# Changing a nanobody against a thioesterase domain-containing protein

The target is a thioesterase domain-containing protein from Inhella, possibly one domain of it: MEHVELSIGHPKTGSPCECTVWIVSRHATQAGAEVTWHAKVREAGQAERELSLRHTELMSGAMLLPPEVLAKSLLTQSLS

The binder starts as this nanobody, numbered sequentially along the chain: QVQLVESGGGSVQAGGSLRLSCAASGNTSSILVMGWFRQAPGKEREGVAALLVENGEPYYADSVKGRFTVSLDNAKNTVYLQMNSLKPEDTALYYCAALAPVPDSSPSDTTATIYWGQGTQVTVSA

Modelled complex:
């Protein structure tokens, strides 16, 4: 299980968030493979949050982007 | 929902060039990735080129690096694929794709899916 550490600025406040993300499942769907990440987000002054991030990935090939780039973009969108 | 419309496909001789366009409409402000995939007869769909909308950083399949360029016009929500030095093995149906959140995403459970265009045919003759 691959854990990825990310630092992001909260999209609404700009506060630094230290995040850990990892893939928890990949399984076939009608649109191709679906990948689920869990994320833990640590922001000063807030309780640690847990989030689920899901995206589609083609069964026969990965997205051209590294998986952690996708996870970071999804996480930032989730906090928006 | 995101709608994608491709154009620019056609037939060319090997060594030629084509430029594909894909206009996005609908809920375009949340698109995370735009790009191009292709599928030749009897083969699996494969990624060709994509870019991260937030910073414009491009990514390419090894088979097209140096020949194809992906670009984005944010004002028009349109992604382009400039294809140079075309080879017969580039013959395929080319699909525009966008990765974007589904309408029912929530703060604690964000789901993004790939929206597909209808495809535009590129045929490269020897």
């Amino acid at each position: 299980m691959e854990h990825v550490e990310l630092s992001i600025g909260h999209p609404k406040t700009g506060s630094p968030c230290e995040c850990t993300v990892w893939i928890v499942s990949r399984h076939a769907t009608q649109a191709g493979a679906e990948v689920t990440w869990h994320a833990k987000v640590r922001e000063a002054g807030q309780a640690e949050r847990e989030l689920s991030l899901r995206h589609t990935e083609l069964m026969s090939g990965a997205m051209l982007l590294p998986p952690e780039v996708l996870a970071k973009s999804l996480l930032t969108q989730s906090l928006s | 929902q995101v709608q994608l419309v491709e154009s620019g496909g056609g037939s060319v001789q090997a060594g030629g060039s084509l430029r594909l366009s894909c206009a996005a409409s609908g809920n375009t402000s949340s698109i995370l990735v735009m790009g191009w995939f292709r599928q030749a007869p009897g083969k699996e769909r494969e990624g060709v080129a994509a870019l991260l909308v937030e910073n414009g950083e491009p990514y390419y399949a090894d088979s097209v690096k140096g020949r194809f360029t992906v670009s984005l016009d944010n004002a028009k929500n349109t992604v382009y694929l400039q294809m140079n030095s075309l080879k017969p093995e580039d013959t395929a149906l080319y699909y525009c794709a966008a990765l974007a959140p589904v309408p029912d995403s929530s703060p604690s459970d964000t789901t993004a899916t790939i929206y597909w265009g209808q495809g535009t045919q590129v045929t490269v003759s020897a």

All structures and binding effects here are computed, and none is measured.

## Round 1: A112F/I114N

In CDR3, A112 makes backbone hydrogen bonds with target R54 and T56, and I114 rests against target T56. What does A112F/I114N do?

Prediction: Computed binding goes up, and this design becomes the reference. F112 keeps the backbone bond to target R54 and nestles against L53, H55, L74 and Q77, while N114 hydrogen-bonds to the target's T56 backbone. The ring plausibly fills space between strand and helix, though either change could contribute.

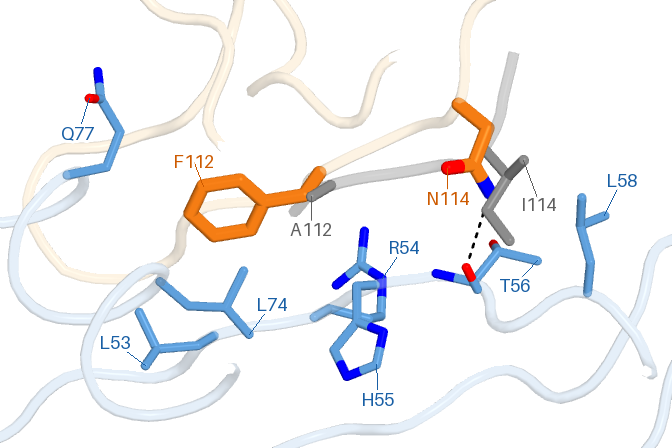
A112F/I114N with target L53, H55, T56, L74 and Q77, showing old side chains in gray, new ones in orange and target residues in blue. The close-ups each come from a single predicted structure, whose polar contacts are dashed; some don't hold up in repeat predictions, and the text doesn't count them.

## Round 2: P101L/S108E

Also in CDR3, P101 touches target Q77, and S108 pairs backbones with target S52. How does P101L/S108E compare?

Prediction: Binding is essentially unchanged in silico, so the reference stays. L101 and E108 keep those same contacts. Backbone pairing needs no particular side chain, which may explain the tolerance at 108.

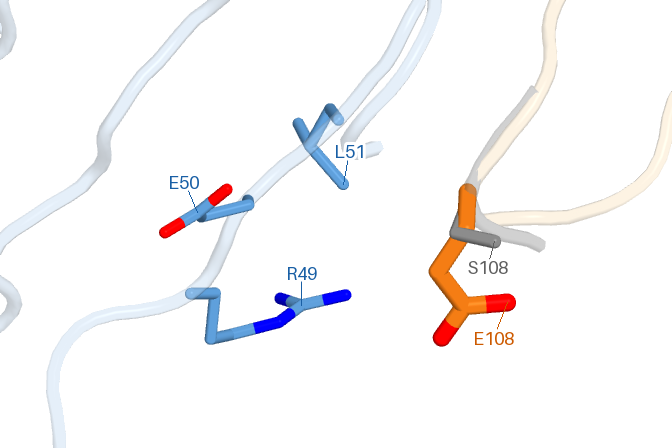
S108E beside target R49, E50 and L51.

## Round 3: L52F/S108D/F112G

CDR2's L52 grazes target V69 and S73, S108 pairs with target S52, and F112 lies between the target's strand and helix. What follows from L52F/S108D/F112G?

Prediction: The design underperforms badly in silico. No reliable binding pose emerges, so there are no new contacts to interpret. Losing the ring at 112 is one suspect, but the other changes cannot be cleared.

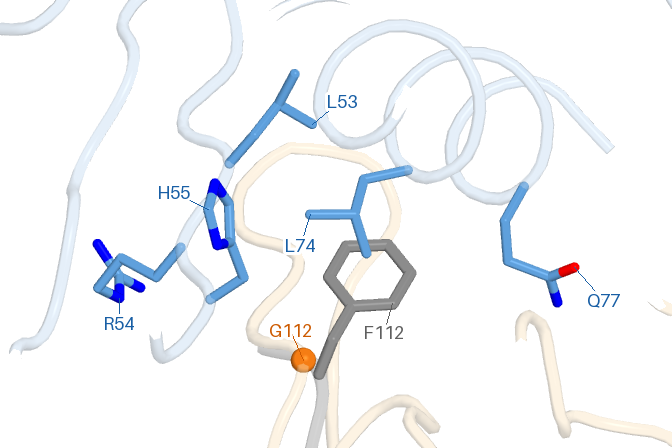
F112G with target L53, R54, H55, L74 and Q77.

## Round 4: T110I

T110 in CDR3 forms backbone hydrogen bonds with target S52 and R54. Does replacing its hydroxyl with hydrocarbon in T110I matter?

Prediction: Computed binding holds level, and the change is not kept. I110 preserves the pairing and adds packing against target L53 and S78. Those extra contacts bring no evident gain here.

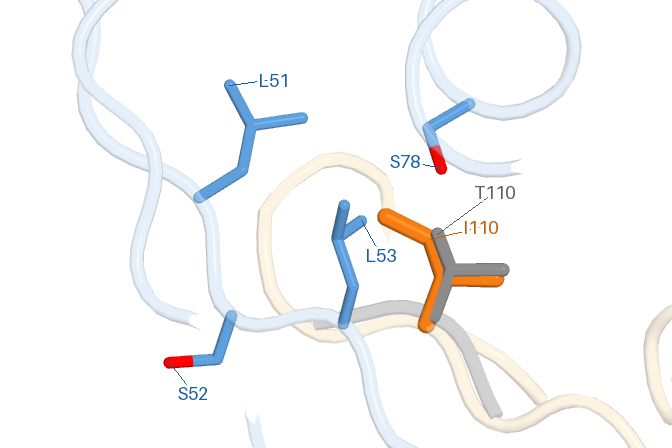
T110I with target L51, S52, L53 and S78.

## Round 5: Y59A/D109L/T111E

CDR2's Y59 covers target L64, L65 and P66. In CDR3, D109 forms a salt bridge with target R54, and T111 hydrogen-bonds to it. Where does Y59A/D109L/T111E land?

Prediction: Expected affinity is about the same, leaving the reference in place. A59 retains only target L64, L109 lies against target S52 and R54, and E111 takes over the salt bridge. The relocated charge may offset losses elsewhere.

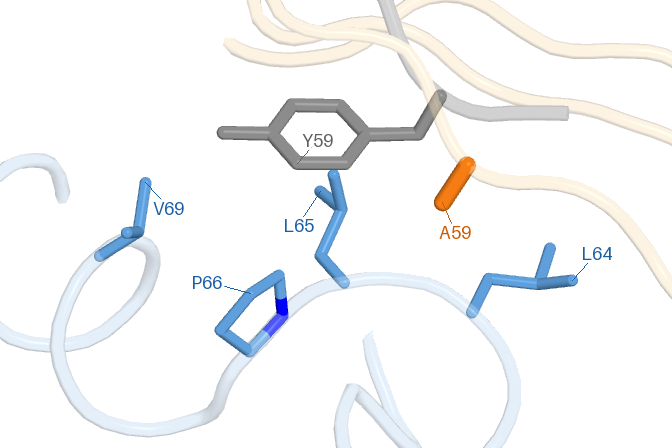
Y59A beside target L64, L65, P66 and V69.

## Round 6: F112A/N114L

F112 contacts target L53, H55, L74 and Q77, and N114 bonds to the target's T56 backbone. What happens with F112A/N114L?

Prediction: Computed binding goes down. A112 keeps its backbone bond to target R54 but packs only against L74, and L114 trades the hydrogen bond for contact with target T56 and L58. The added hydrocarbon at 114 apparently cannot replace what is lost.

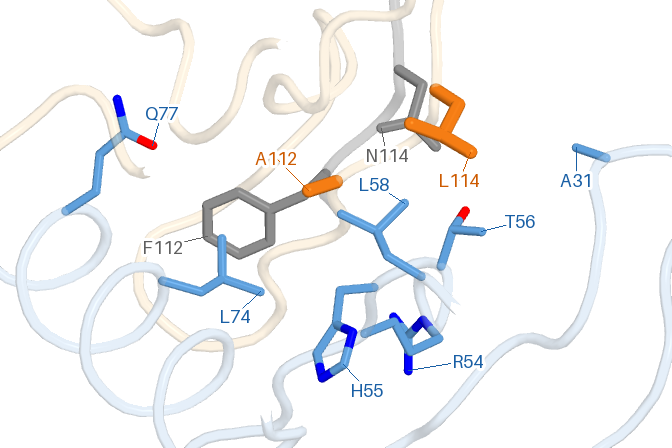
F112A/N114L with target H55, T56, L58, L74 and Q77.

## Round 7: L32Y/T111I

CDR1's L32 sits against target S73, L74 and Q77, while T111 hydrogen-bonds to target R54. How does L32Y/T111I fare?

Prediction: Predicted binding is weaker. Y32 touches the same helix residues, and I111 leans on target R54 without a hydrogen bond. Depriving the arginine of a polar partner is a possible cost, as is the bulkier side chain at 32.

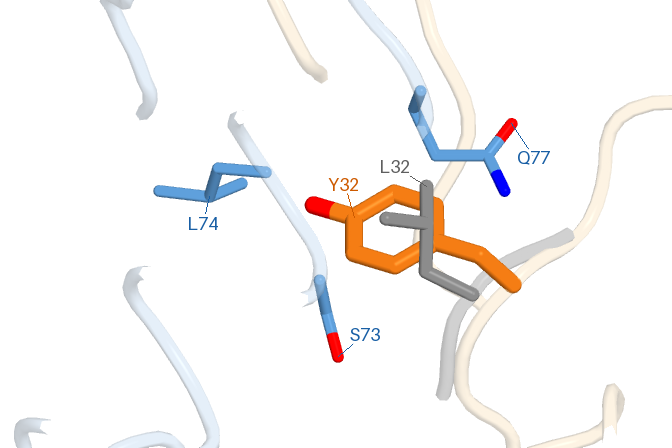
L32Y against target S73, L74 and Q77.

## Round 8: Y59V/S108D

Y59 lies over target L64, L65 and P66, and S108 pairs with target S52. What should we expect of Y59V/S108D?

Prediction: The pair is expected to reduce affinity. D108 keeps the pairing and gains a salt bridge to target R49, but V59 touches only target M63. Lost loop coverage may outweigh the new bridge, although round 5 tolerates alanine at 59 alongside different changes.

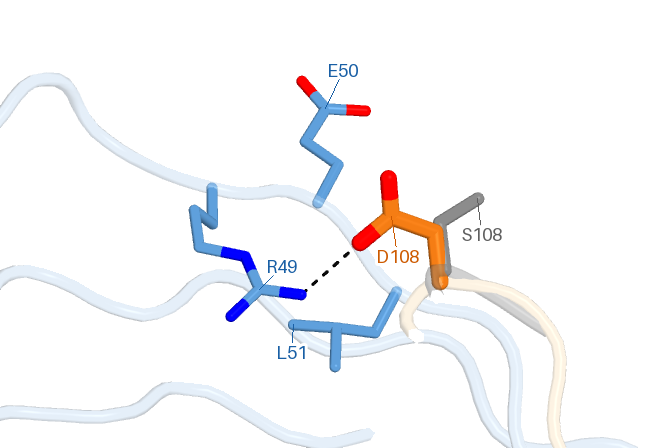
S108D near target R49, E50 and L51.

## Round 9: Y59G/T110V/F112H

Y59 covers the target's L64 to P66 loop, T110 pairs with its strand, and F112 reaches from its L53 to its helix. What comes of Y59G/T110V/F112H?

Prediction: Computed binding drops sharply. G59 scarcely reaches the loop, while V110 keeps the pairing and touches target S78. H112 hydrogen-bonds to target Q77 and still meets H55 and L74, but loses L53. Giving up hydrophobic packing at both 59 and 112 is a likely explanation.

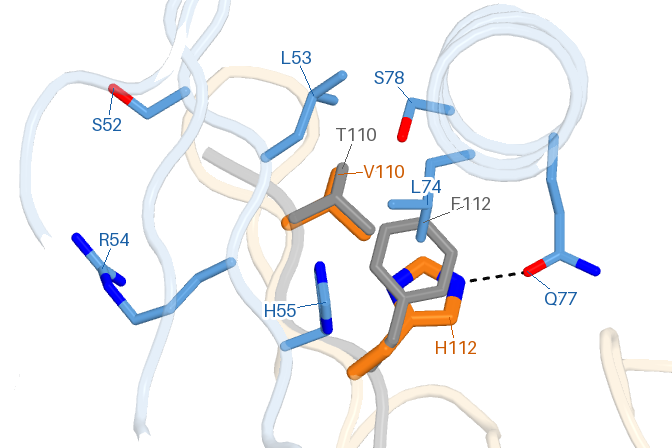
F112H/T110V with target L53, H55, L74, Q77 and S78.

## Round 10: A50Y/T110W/T111G

CDR2's A50 just brushes target L64 and L65, T110 pairs with target S52 and R54, and T111 hydrogen-bonds to that arginine. What is the effect of A50Y/T110W/T111G?

Prediction: Predicted binding is much weaker. Y50 meets target L64, and W110 packs against target L53 and S78, also bonding to the S78 backbone. G111 all but loses target R54. That loss may matter, or the large rings may fit poorly despite their contacts.

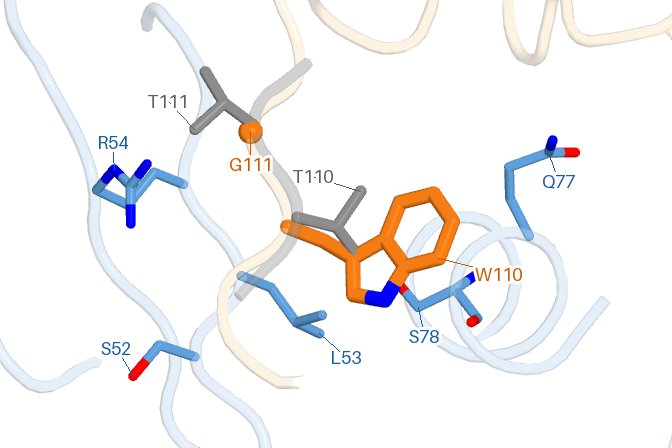
T110W/T111G with target S52, L53, R54 and S78.

## Round 11: S30Y/F112L

CDR1's S30 has only glancing contact with target Q77, and F112 packs against target L53, H55, L74 and Q77. How does S30Y/F112L perform?

Prediction: It underperforms by a wide margin in silico. Y30 remains peripheral, and L112 packs against target H55 and L74 but not L53 or Q77. Binder L32 and P101 also lose target Q77. This suggests that position 112 needs shape and reach as well as hydrophobicity.

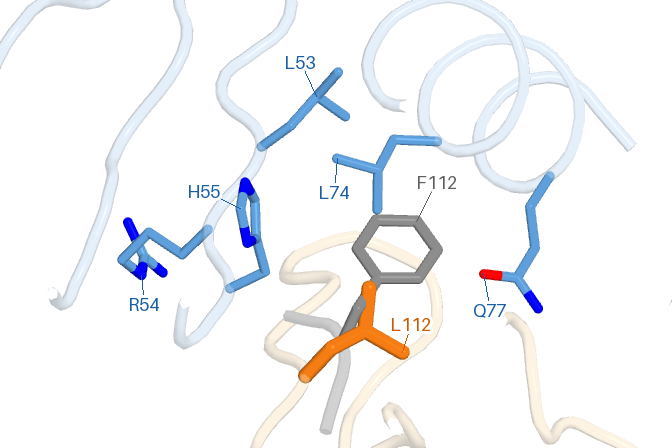
F112L among target L53, H55, L74 and Q77.

## Round 12: V33A/Y59Q/P101L

CDR1's V33 touches target L65, Y59 spans target L64 to P66, and P101 meets target Q77. Which way does V33A/Y59Q/P101L go?

Prediction: Computed binding falls. A33 is hardly in contact, Q59 keeps target L64 and P66 but loses L65, and L101 only skims target Q77. Uncovering the target's hydrophobic L65 from both sides could account for the decline.

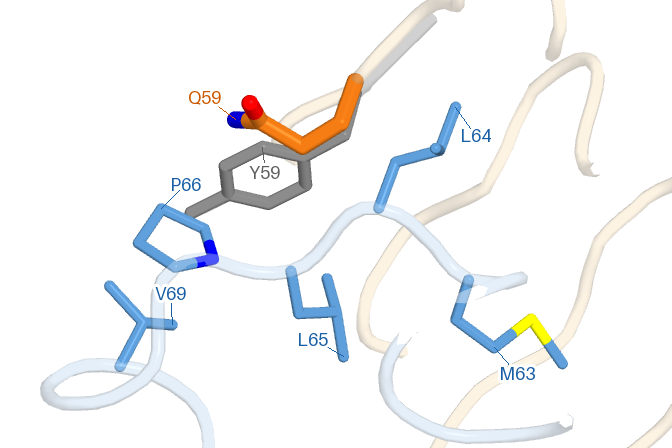
Y59Q beside target L64, L65 and P66.

## Round 13: P107N/F112S

CDR3's P107 lightly touches target L51, while F112 sits between the target's strand and helix. What does P107N/F112S bring?

Prediction: These changes are expected to lower affinity. N107 finds no lasting partner, and S112 keeps the backbone bond to target R54 but packs only against H55. A small polar side chain probably leaves the space underfilled, and removing proline may loosen the loop.

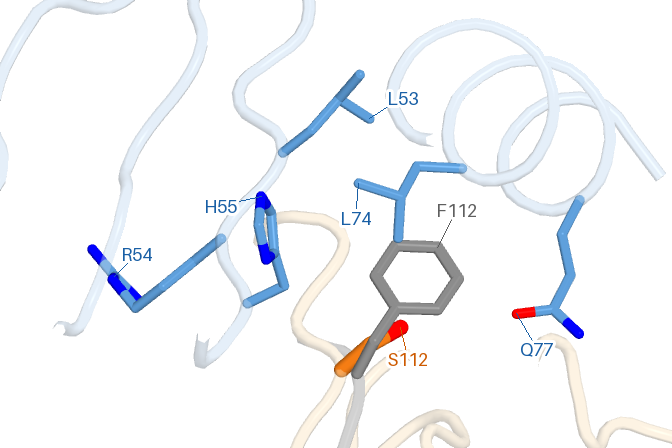
F112S with target L53, R54, H55, L74 and Q77.

## Round 14: A50V/P101L/T110I

A50 sits at the fringe of target L64 and L65, P101 touches target Q77, and T110 pairs with target S52 and R54. How do A50V/P101L/T110I act together?

Prediction: The design outperforms the reference in silico and replaces it. V50 packs against both target leucines, L101 keeps target Q77, and I110 adds target L51, L53 and S78. Binder L52 also settles against target L65 and V69. Earlier, T110I alone and P101L with S108E make little difference, so A50V or the combination may be responsible.

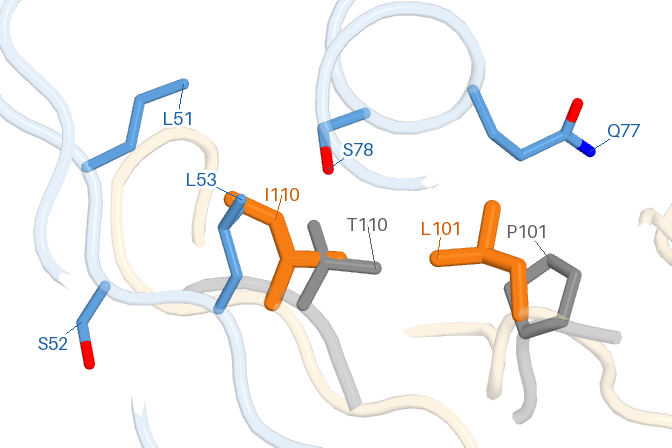
T110I/P101L with target L51, L53, Q77 and S78.

## Round 15: P107W/D109Y

P107 skirts target R49 and L51, and D109 forms a salt bridge with target R54. What results from P107W/D109Y?

Prediction: Computed binding goes down steeply. W107 has no stable contact, and Y109 lies against target S52 and R54 without the bridge. Binder T111 also loses its hydrogen bond to that arginine. Unlike in round 5, no acid at 111 steps in, which may explain the difference.

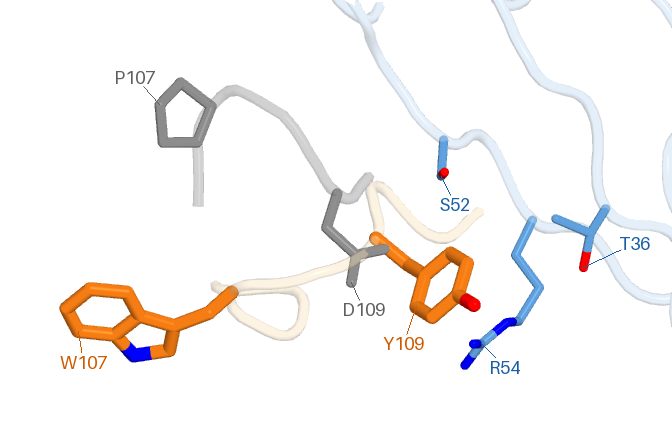
D109Y/P107W near target S52 and R54.

## Round 16: S30Y/L101S

S30 lies just within reach of target Q77, and L101 packs against it. Does S30Y/L101S shift anything?

Prediction: Predicted binding is about as strong as before, and the reference stands. Y30 hydrogen-bonds to target Q77 through the backbone, and S101 swaps packing for a hydrogen bond to it. The glutamine seems to accept either kind of partner.

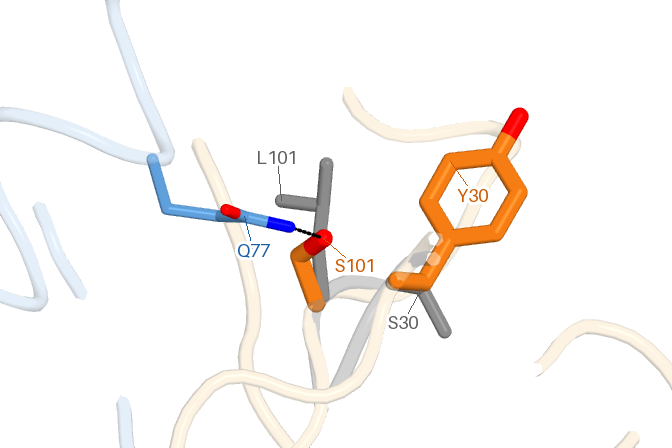
L101S/S30Y around target Q77.

## Round 17: L52F/N114Q

L52 rests on target L65 and V69, and N114 bonds to the target's T56 backbone. What happens when L52F/N114Q enlarges both?

Prediction: The pair is expected to reduce affinity greatly, and the binder adopts a different pose. F52 now meets target V69, K72 and S73, while Q114 touches target M59 and M63, bonding to the latter's backbone. L52F also appears in round 3, hinting that the ring fits poorly, though it is never tested alone.

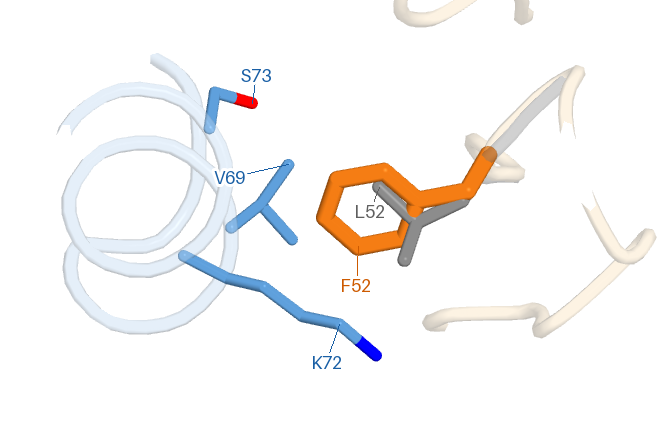
L52F with target V69, K72 and S73, the old binder laid onto the new pose.

## Round 18: T111D

T111 hydrogen-bonds to target R54, which also pairs with binder D109. What does another negative charge, T111D, do?

Prediction: Predicted binding is stronger, making this the new reference. D111 forms a salt bridge with target R54. The gain belongs to this lone change, probably because a carboxylate complements the positive arginine better than a hydroxyl does.

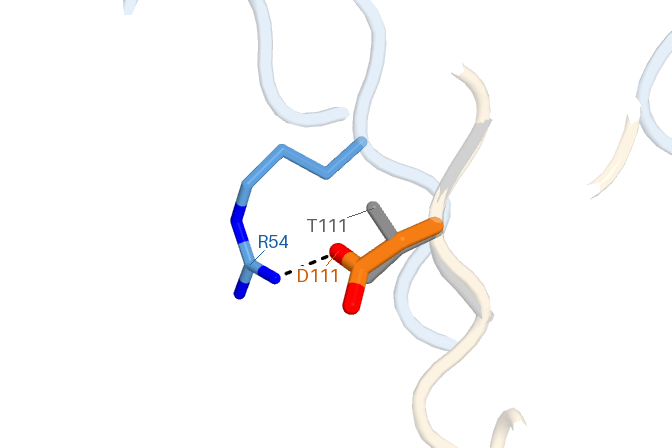
T111D next to target R54.

## Round 19: S108E/D111T/F112A

S108 pairs with target S52, D111 bridges to target R54, and F112 contacts target H55, L74 and Q77. How does S108E/D111T/F112A compare?

Prediction: It underperforms in silico. E108 keeps the pairing, T111 returns to a hydrogen bond, and A112 retains only backbone bonds, to target R54 and T56. Losing the salt bridge and the ring's packing likely explains the decline.

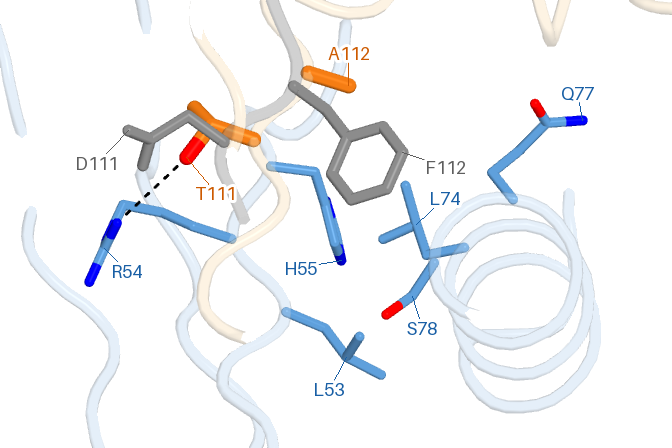
F112A/D111T with target R54, H55, L74 and Q77.

## What the target wants from a binder

The best design overall is the round 18 reference, carrying A50V/P101L/T110I/T111D/A112F/I114N. Its interface is modelled with confidence, and its predicted binding is far stronger than the starting design's.

Its sequence is: QVQLVESGGGSVQAGGSLRLSCAASGNTSSILVMGWFRQAPGKEREGVAVLLVENGEPYYADSVKGRFTVSLDNAKNTVYLQMNSLKPEDTALYYCAALALVPDSSPSDIDFTNYWGQGTQVTVSA

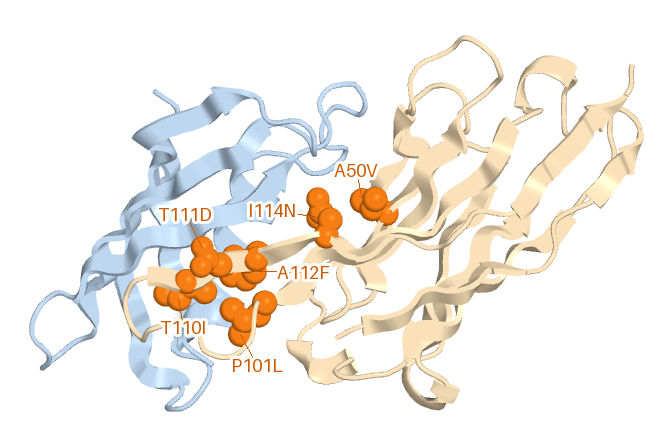
The final complex, with the target pale blue, the binder pale orange and side chains that differ from the start as orange spheres.

The predictions favor a CDR3 that pairs with the target's strand, through backbone bonds from binder positions 108, 110 and 112 to target S52 and R54. They favor phenylalanine at 112, reaching from target H55 to the helix, and aspartates at 109 and 111 around target R54. Isoleucine suits 110 without helping on its own, and asparagine at 114 offers a hydrogen bond to the target's T56 backbone.

Around the target's L64 to V69 patch, they favor hydrophobic cover from binder V33, V50, L52 and Y59. Binder L32 lies on the helix, and framework F37 and W116 meet target L58. Binder positions 30, 101 and 108 appear more forgiving.

The predictions argue against replacing F112, leaving target R54 without an acidic partner, or thinning the cover on target L65. Large rings at binder positions 50, 52, 107 and 110 also appear only in much weaker predicted binders. Most of these warnings rest on combined changes, so the share of each position remains uncertain.